Ranking nanobody variants against a Bacteroidota nucleotidyltransferase domain

The target was a polymerase beta nucleotidyltransferase domain-containing protein from Bacteroidota.

Target sequence: MISQIRDHSEEIKMICKDHFVSKLFLFGSAVNGVFKPESDLDFAVLFSEKLTPLEHGEAFFSLQNALEKLFGRKVDLISYRVVKNPIFKEELDKTKITLYAA

Starting nanobody, numbered sequentially like the target: EVQLLESGGGEVQPGGSLRLSCAASGFPFAYYEMSWYRQAPGKQREWVSTIITPKNTYYAESVKGRFTISRDNAKNTLYLQMSSLRAEDTAVYYCARSKDGDGDGTDEDDYVWGQGTLVTVKP

Predicted complex (target, then binder):
Amino acid sequence: MISQIRDHSEEIKMICKDHFVSKLFLFGSAVNGVFKPESDLDFAVLFSEKLTPLEHGEAFFSLQNALEKLFGRKVDLISYRVVKNPIFKEELDKTKITLYAA
Amino acid sequence: EVQLLESGGGEVQPGGSLRLSCAASGFPFAYYEMSWYRQAPGKQREWVSTIITPKNTYYAESVKGRFTISRDNAKNTLYLQMSSLRAEDTAVYYCARSKDGDGDGTDEDDYVWGQGTLVTVKP
Repeated sequence: MISQIRDHSEEIKMICKDHFVSKLFLFGSAVNGVFKPESDLDFAVLFSEKLTPLEHGEAFFSLQNALEKLFGRKVDLISYRVVKNPIFKEELDKTKITLYAA
Repeated sequence: EVQLLESGGGEVQPGGSLRLSCAASGFPFAYYEMSWYRQAPGKQREWVSTIITPKNTYYAESVKGRFTISRDNAKNTLYLQMSSLRAEDTAVYYCARSKDGDGDGTDEDDYVWGQGTLVTVKP
């Protein structure tokens, strides 16, 4: 599954640029679990600090929709900046794979 | 204005069940990590459970297998289904939303809090 996602690297780059993304990470079952045809894709995003809070919200939902369209399946998107739970943050930081960095 | 409104607390016998709800408004709910914390009399507030996505859920060891966190992003509502309740589960339960940006303070500084709902498990 990871290799199929990386095969779209140019499309991911274009989408991330259009949505002011600083970094995009893949995590969850696509990286370290059992990935099924019906499985959601899990991404974490870090947006550019130059965006206002409203622009971040608009970019977040537009990015989620663009990734769902690209991969043809449901996407769970989280903002990396708001992750506070120490158990999840540790698991995310240990397992995440960078798909895009500006 | 950000609001978190907990409900569903009450009195219950040991072994009983309750479902807590947290109605959220004033922010894009699906964007945020959501948590439940609880505070028993005379104790520090303790983490109970966190949900990031419907499939990324985490629990304190003391509640694993008895509590289930969930969220309905269409209704902007966070849930905690509690079963097999014990006396030590008696506490005020708080809905918590993560804050934007860096959290340099305590766990309380990392979150926006609701006012809480009381759960009492009778001895």

All structures and binding outcomes here were predicted by computer rather than measured.

The first trial made I52L/N56P in the binder's CDR2, where I52 rested against target I78 and F88, and N56 only grazed target F27. The variant was predicted to be a poorer binder than the starting design. It could not be placed reliably on the target, so contacts offered no explanation. Leucine's different branching or proline's constraint on the backbone could have been responsible.

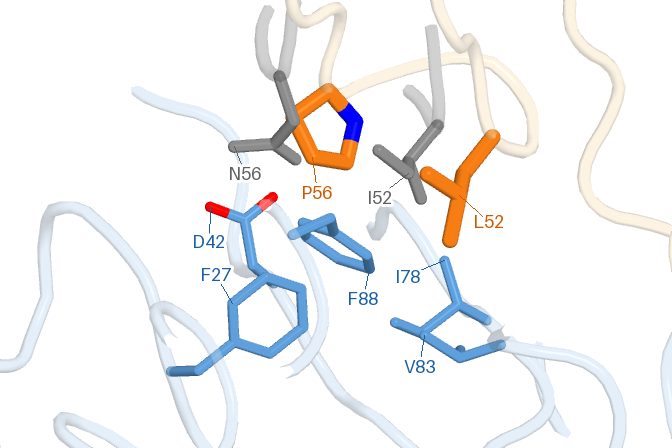
I52L/N56P near target F27, I78 and F88, with old side chains in gray, new ones in orange and target residues in blue. Throughout, dashed lines are the polar contacts of just the one model drawn; a bond that most other predictions lack is treated as absent in the text.

S98L replaced a CDR3 serine that touched target V82 and hydrogen-bonded to its backbone. The computed effect on binding was unfavorable. No dependable pose emerged, but leucine is bulkier and lacks the hydroxyl needed for that bond.

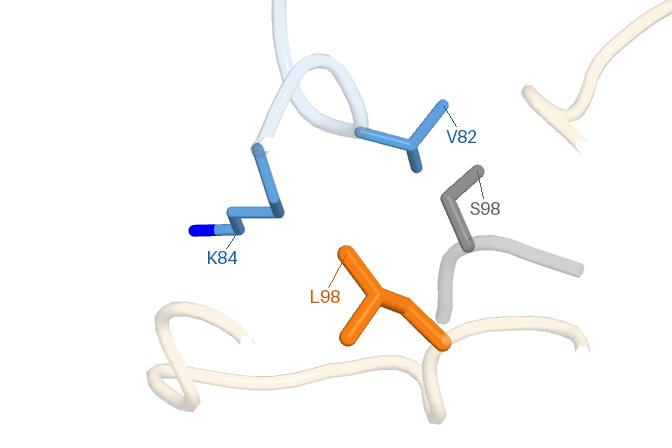
S98L beside target V82 and K84.

E33K/T53K changed a CDR1 glutamate that hydrogen-bonded to the backbone of target K84 and N85, and a CDR2 threonine that touched target D76. Against the starting design, the variant ranked lower for predicted binding. Its placement was uncertain. Lysine cannot accept hydrogen bonds as glutamate does, a plausible cost, although the two mutations were not separated.

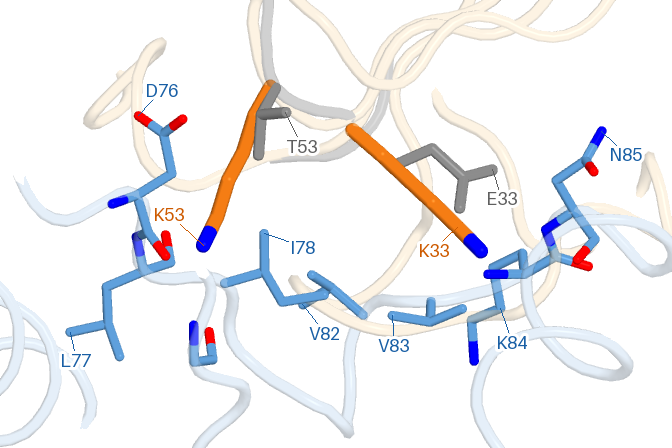
E33K/T53K laid onto the earlier design's pose, near target D76, K84 and N85.

Next came E33Y, which changed only that glutamate beside target K84 and N85. It tended to worsen modelled binding, and again gave no trustworthy pose. Together with the lysine variant, this suggested that a carboxylate suited this stretch of target backbone.

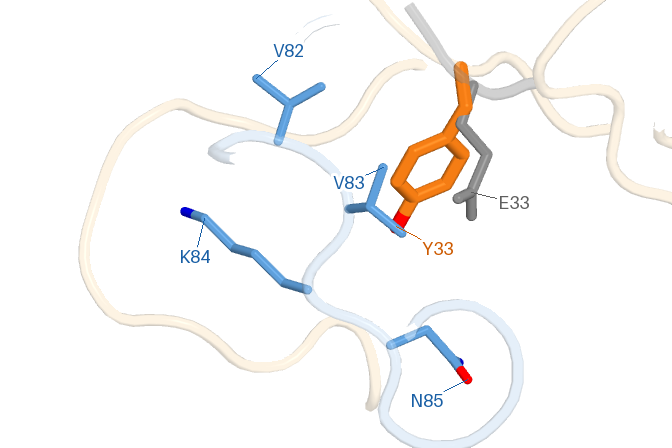
E33Y beside target V82, V83, K84 and N85.

N56Y enlarged the CDR2 asparagine that grazed target F27. The variant was predicted to be a far better binder and became the best design so far. Y56 lay against target F27 and F88 and hydrogen-bonded to target D42. Tyrosine probably suited the site by offering a ring to the phenylalanines and a hydroxyl to the acid. Elsewhere, binder A30 reached target F61, while binder Y31 and G101 gained hydrogen bonds to target H56 and R81, respectively.

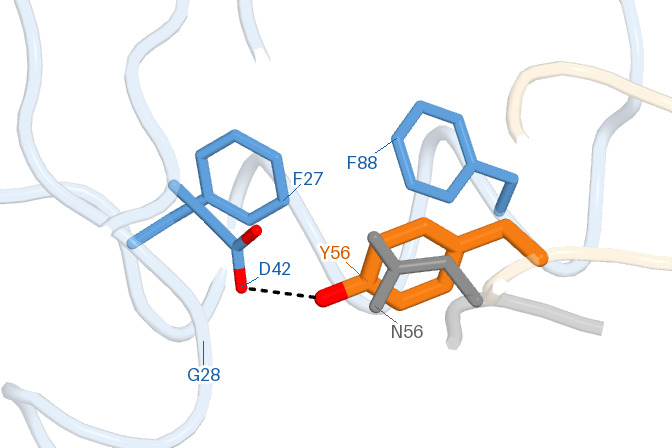
N56Y among target F27, D42 and F88.

Y31L/Y58M replaced two tyrosines. In CDR1, Y31 touched target F47, H56, F60, S79 and V82, hydrogen-bonding to the histidine and serine. In CDR2, Y58 lay against target N85, I87 and F88. The predicted effect on binding was unfavorable. M58 kept the same neighbors, but L31 lost the hydrogen bonds and no longer reached target F47 or V82. Those losses may have mattered, though Y58M could also have contributed.

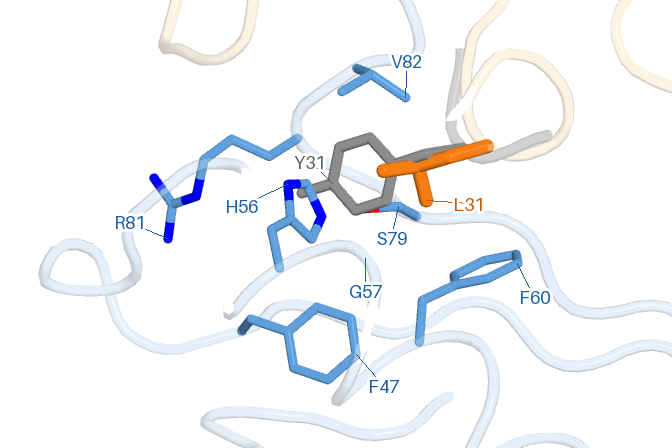
Y31L near target F47, H56, F60, S79 and V82.

Y31H altered only the tyrosine bonded to target H56 and S79. Compared with the best design so far, it ranked lower for predicted binding. H31 kept the bond to target S79 but lost that to target H56, along with contact with target F47 and V82. The smaller, more polar ring probably filled this largely hydrophobic site less well.

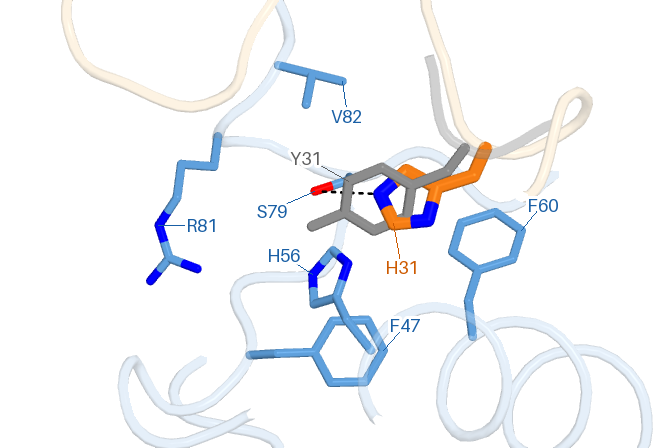
Y31H near target H56, F60 and S79.

Then came K55R/D100S. In CDR2, K55 formed salt bridges with target D42 and D76, while D100 in CDR3 only brushed target R81, V82 and K84. The pair tended to leave modelled binding alone and was not kept. R55 extended the bridging to target D40, and S100 remained peripheral. Lysine may already have supplied the charge this acidic patch needed.

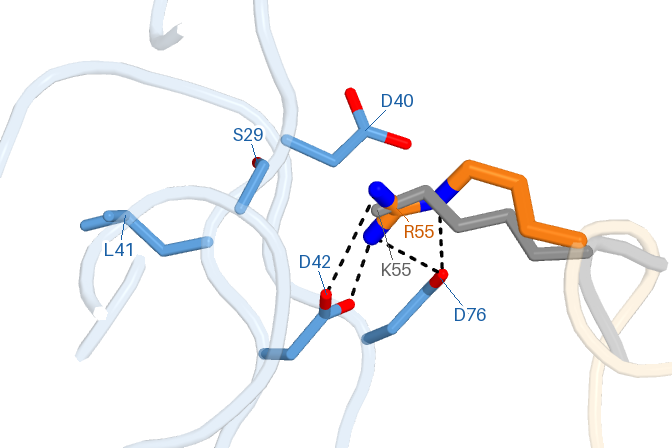
K55R facing target D40, D42 and D76.

Y31I/K99I changed the tyrosine bonded to target H56 and S79, plus a CDR3 lysine whose backbone hydrogen-bonded to target K84. The variant was predicted to bind better than the best design so far, and both mutations joined N56Y. I31 gave up the hydrogen bonds but sat against target H56, F60 and F61. I99 kept the backbone bond. Unlike leucine or histidine, I31 reached target F61, so its shape may have helped. Removing a positive charge near target K84 was another possible cause.

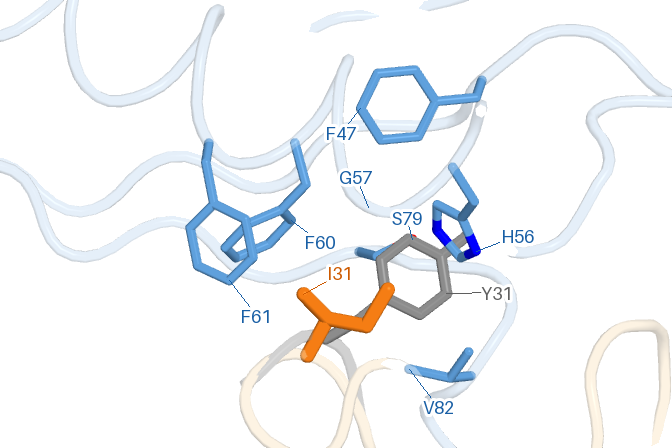
Y31I near target H56, F60 and F61.

Y58D/D104L replaced the tyrosine that covered target I87 and F88 and hydrogen-bonded to target E91, along with a CDR3 aspartate that skimmed target K84. The computed effect on binding was strongly unfavorable. D58 scarcely reached target N85 and I87, L104 remained marginal, and binder I99 lost its backbone bond. The likelier cause was exchanging a ring for a short acid beside hydrophobic residues and a glutamate.

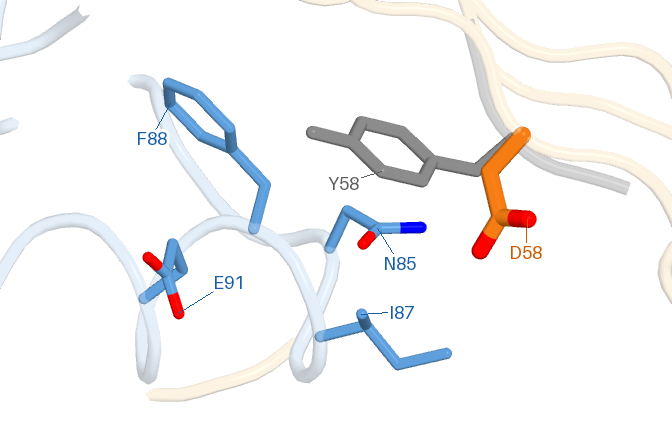
Y58D near target N85, I87, F88 and E91.

Y32W enlarged a CDR1 ring resting on target V82. It ranked about level with the best design so far for predicted binding and was set aside. W32 touched the same valine, and binder Y58 lost its bond to target E91. The larger ring apparently found nothing more to cover.

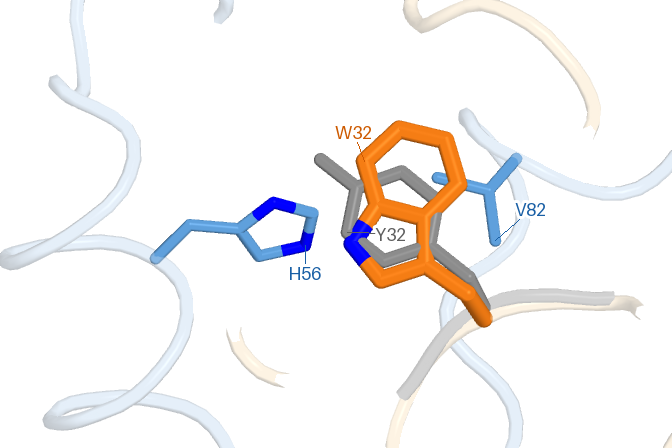
Y32W beside target H56 and V82.

S98K returned to the serine that bonded to the backbone of target V82 and now also touched target K84. It worsened modelled binding sharply. K98 still met target K84 but lost the hydrogen bond, and the backbone bonds from binder I99 to target K84 and binder G101 to target R81 also disappeared. As with leucine, a larger side chain probably disturbed a closely fitted loop, here adding charge repulsion.

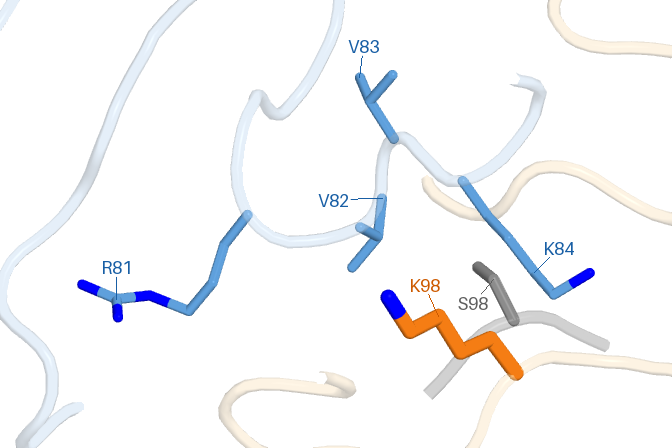
S98K near target R81, V82 and K84.

D100K/G105S changed two CDR3 residues, an aspartate against target R81 and a glycine at the edge of target K84. The variant was predicted to be a far poorer binder than the best design so far. K100 still touched target R81, S105 had no stable contact, and binder I99 and G101 lost their backbone bonds to target K84. Positive charge beside these basic residues, or the loss of glycine's flexibility, may have shifted the loop.

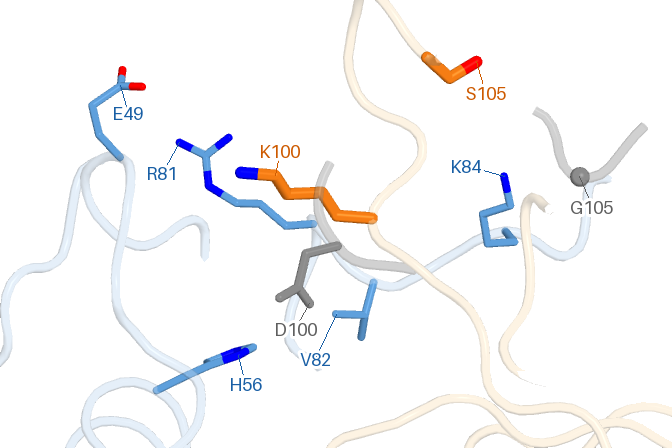
D100K/G105S near target H56, R81 and K84.

P28T/D110N replaced a CDR1 proline on target G57 and a CDR3 aspartate that hardly reached target K84. The predicted effect on binding was favorable, and both mutations were carried forward. T28 touched target G57 and F61, while N110 settled against target K84. Binder I99 traded its backbone bond to that lysine for packing, binder S98 lost contact with it, and binder D100 reached target V82. The added packing at either mutated position could have explained the gain.

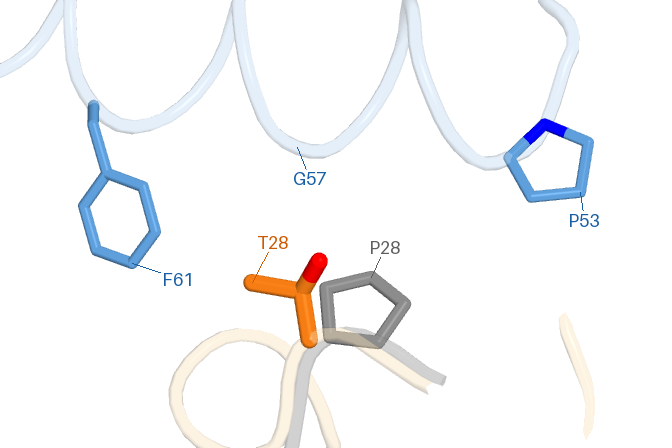
P28T near target P53, G57 and F61.

D100S/Y111F changed two CDR3 side chains. D100 by now hydrogen-bonded to target H56, formed a salt bridge with target R81 and touched target V82, while Y111 leaned on target K84. The variant ranked about equally with the best design so far for predicted binding and was not kept. F111 preserved its contact, but S100 made only glancing ones. Binder K55 also lost its bridge to target D76, and binder I99 its packing on target K84. These interactions seemed dispensable, unless Y111F offset their loss.

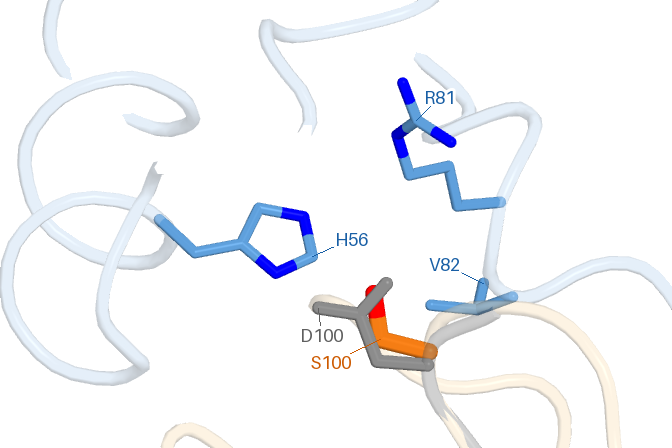
D100S beside target H56, R81 and V82.

Next was I31E/Y58F, where I31 had touched target H56 and F60, and Y58 target I87 and F88. The pair greatly worsened modelled binding. F58 kept those contacts, while E31 touched target F60, hydrogen-bonded to target S79 and formed a salt bridge with target R81. Binder D100 lost contact with target V82. The new bonds did not explain the drop, but burying a charge in a largely hydrophobic site may have cost more than they returned.

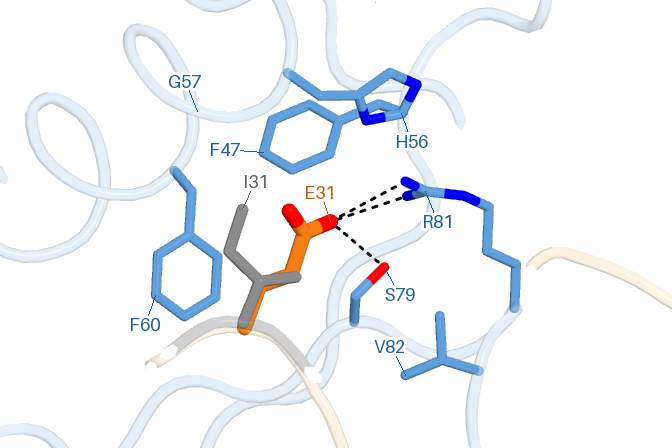
I31E near target F60, S79 and R81.

T50H/N110Q enlarged a CDR2 threonine against target N85 and the CDR3 asparagine against target K84. The variant was expected to bind far more poorly than the best design so far. H50 stayed on target N85, but Q110 had no lasting contact. Binder K55 gained a bond to the backbone of target D40, yet binder Y32 left target V82, and binder I52 and T53 left target I78. Histidine's bulk may have pried these neighbors away, though its effect was not isolated.

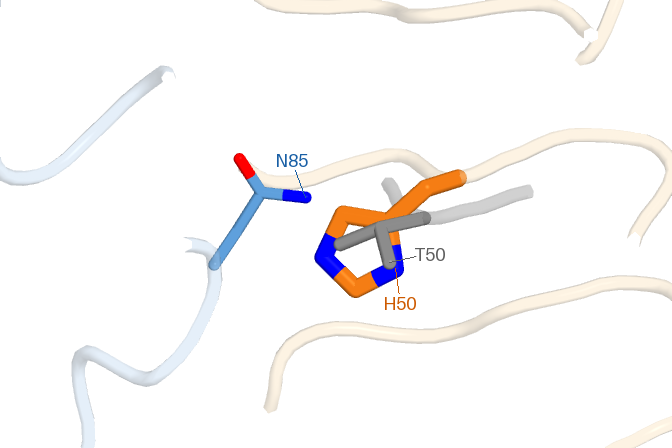
T50H beside target N85.

I52L/D100G changed the isoleucine on target I78 and F88 and the aspartate engaging target H56, R81 and V82. The computed effect on binding was strongly unfavorable. L52 kept its neighbors, G100 made only faint contact, and binder I99 lost its packing on target K84. Since serine had been tolerated at binder position 100, glycine's flexibility or leucine's shape seemed a likelier cause than the missing salt bridge.

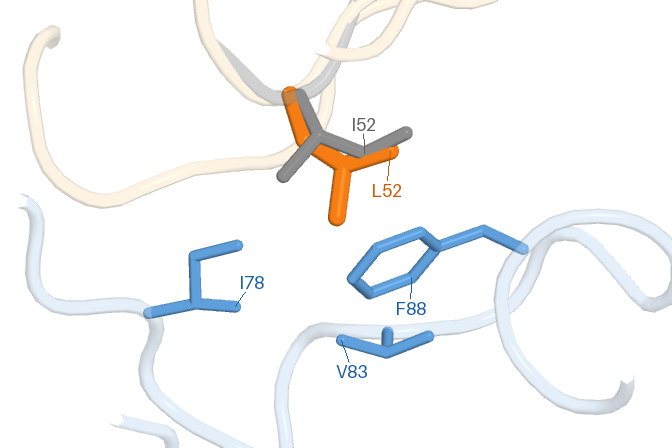
I52L near target I78, V83 and F88.

The best design overall carried P28T/Y31I/N56Y/K99I/D110N. It was predicted to bind far better than the start, with a confidently modelled interface.

Final sequence: EVQLLESGGGEVQPGGSLRLSCAASGFTFAIYEMSWYRQAPGKQREWVSTIITPKYTYYAESVKGRFTISRDNAKNTLYLQMSSLRAEDTAVYYCARSIDGDGDGTDEDNYVWGQGTLVTVKP

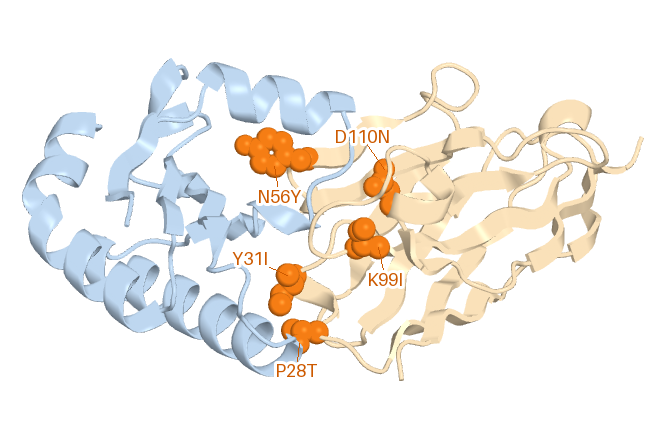
The final complex, with the target in pale blue, the binder in pale orange and side chains that differ from the start as orange spheres.

The predictions most clearly favored tyrosine at binder position 56, spanning target F27, F88 and D42. Around it, they favored keeping binder I52 and an aromatic residue at 58 against target I78, I87 and F88, with lysine or arginine at 55 facing the target's acidic patch. In CDR1, the preferred design set T28 and hydrophobic I31 against the target helix bearing F60 and F61, although each arrived with a partner mutation. Either tyrosine or tryptophan served at binder position 32.

Along target R81 to N85, the predictions favored binder E33 and a small S98 for hydrogen bonds to the backbone, a compact T50, and uncharged I99 and N110 beside the target's K84. They disfavored variants that introduced lysine near this basic stretch, enlarged binder positions 50 or 98, placed acids at 31 or 58, or carried leucine at 52. Extra salt bridges alone were no guarantee of better predicted binding.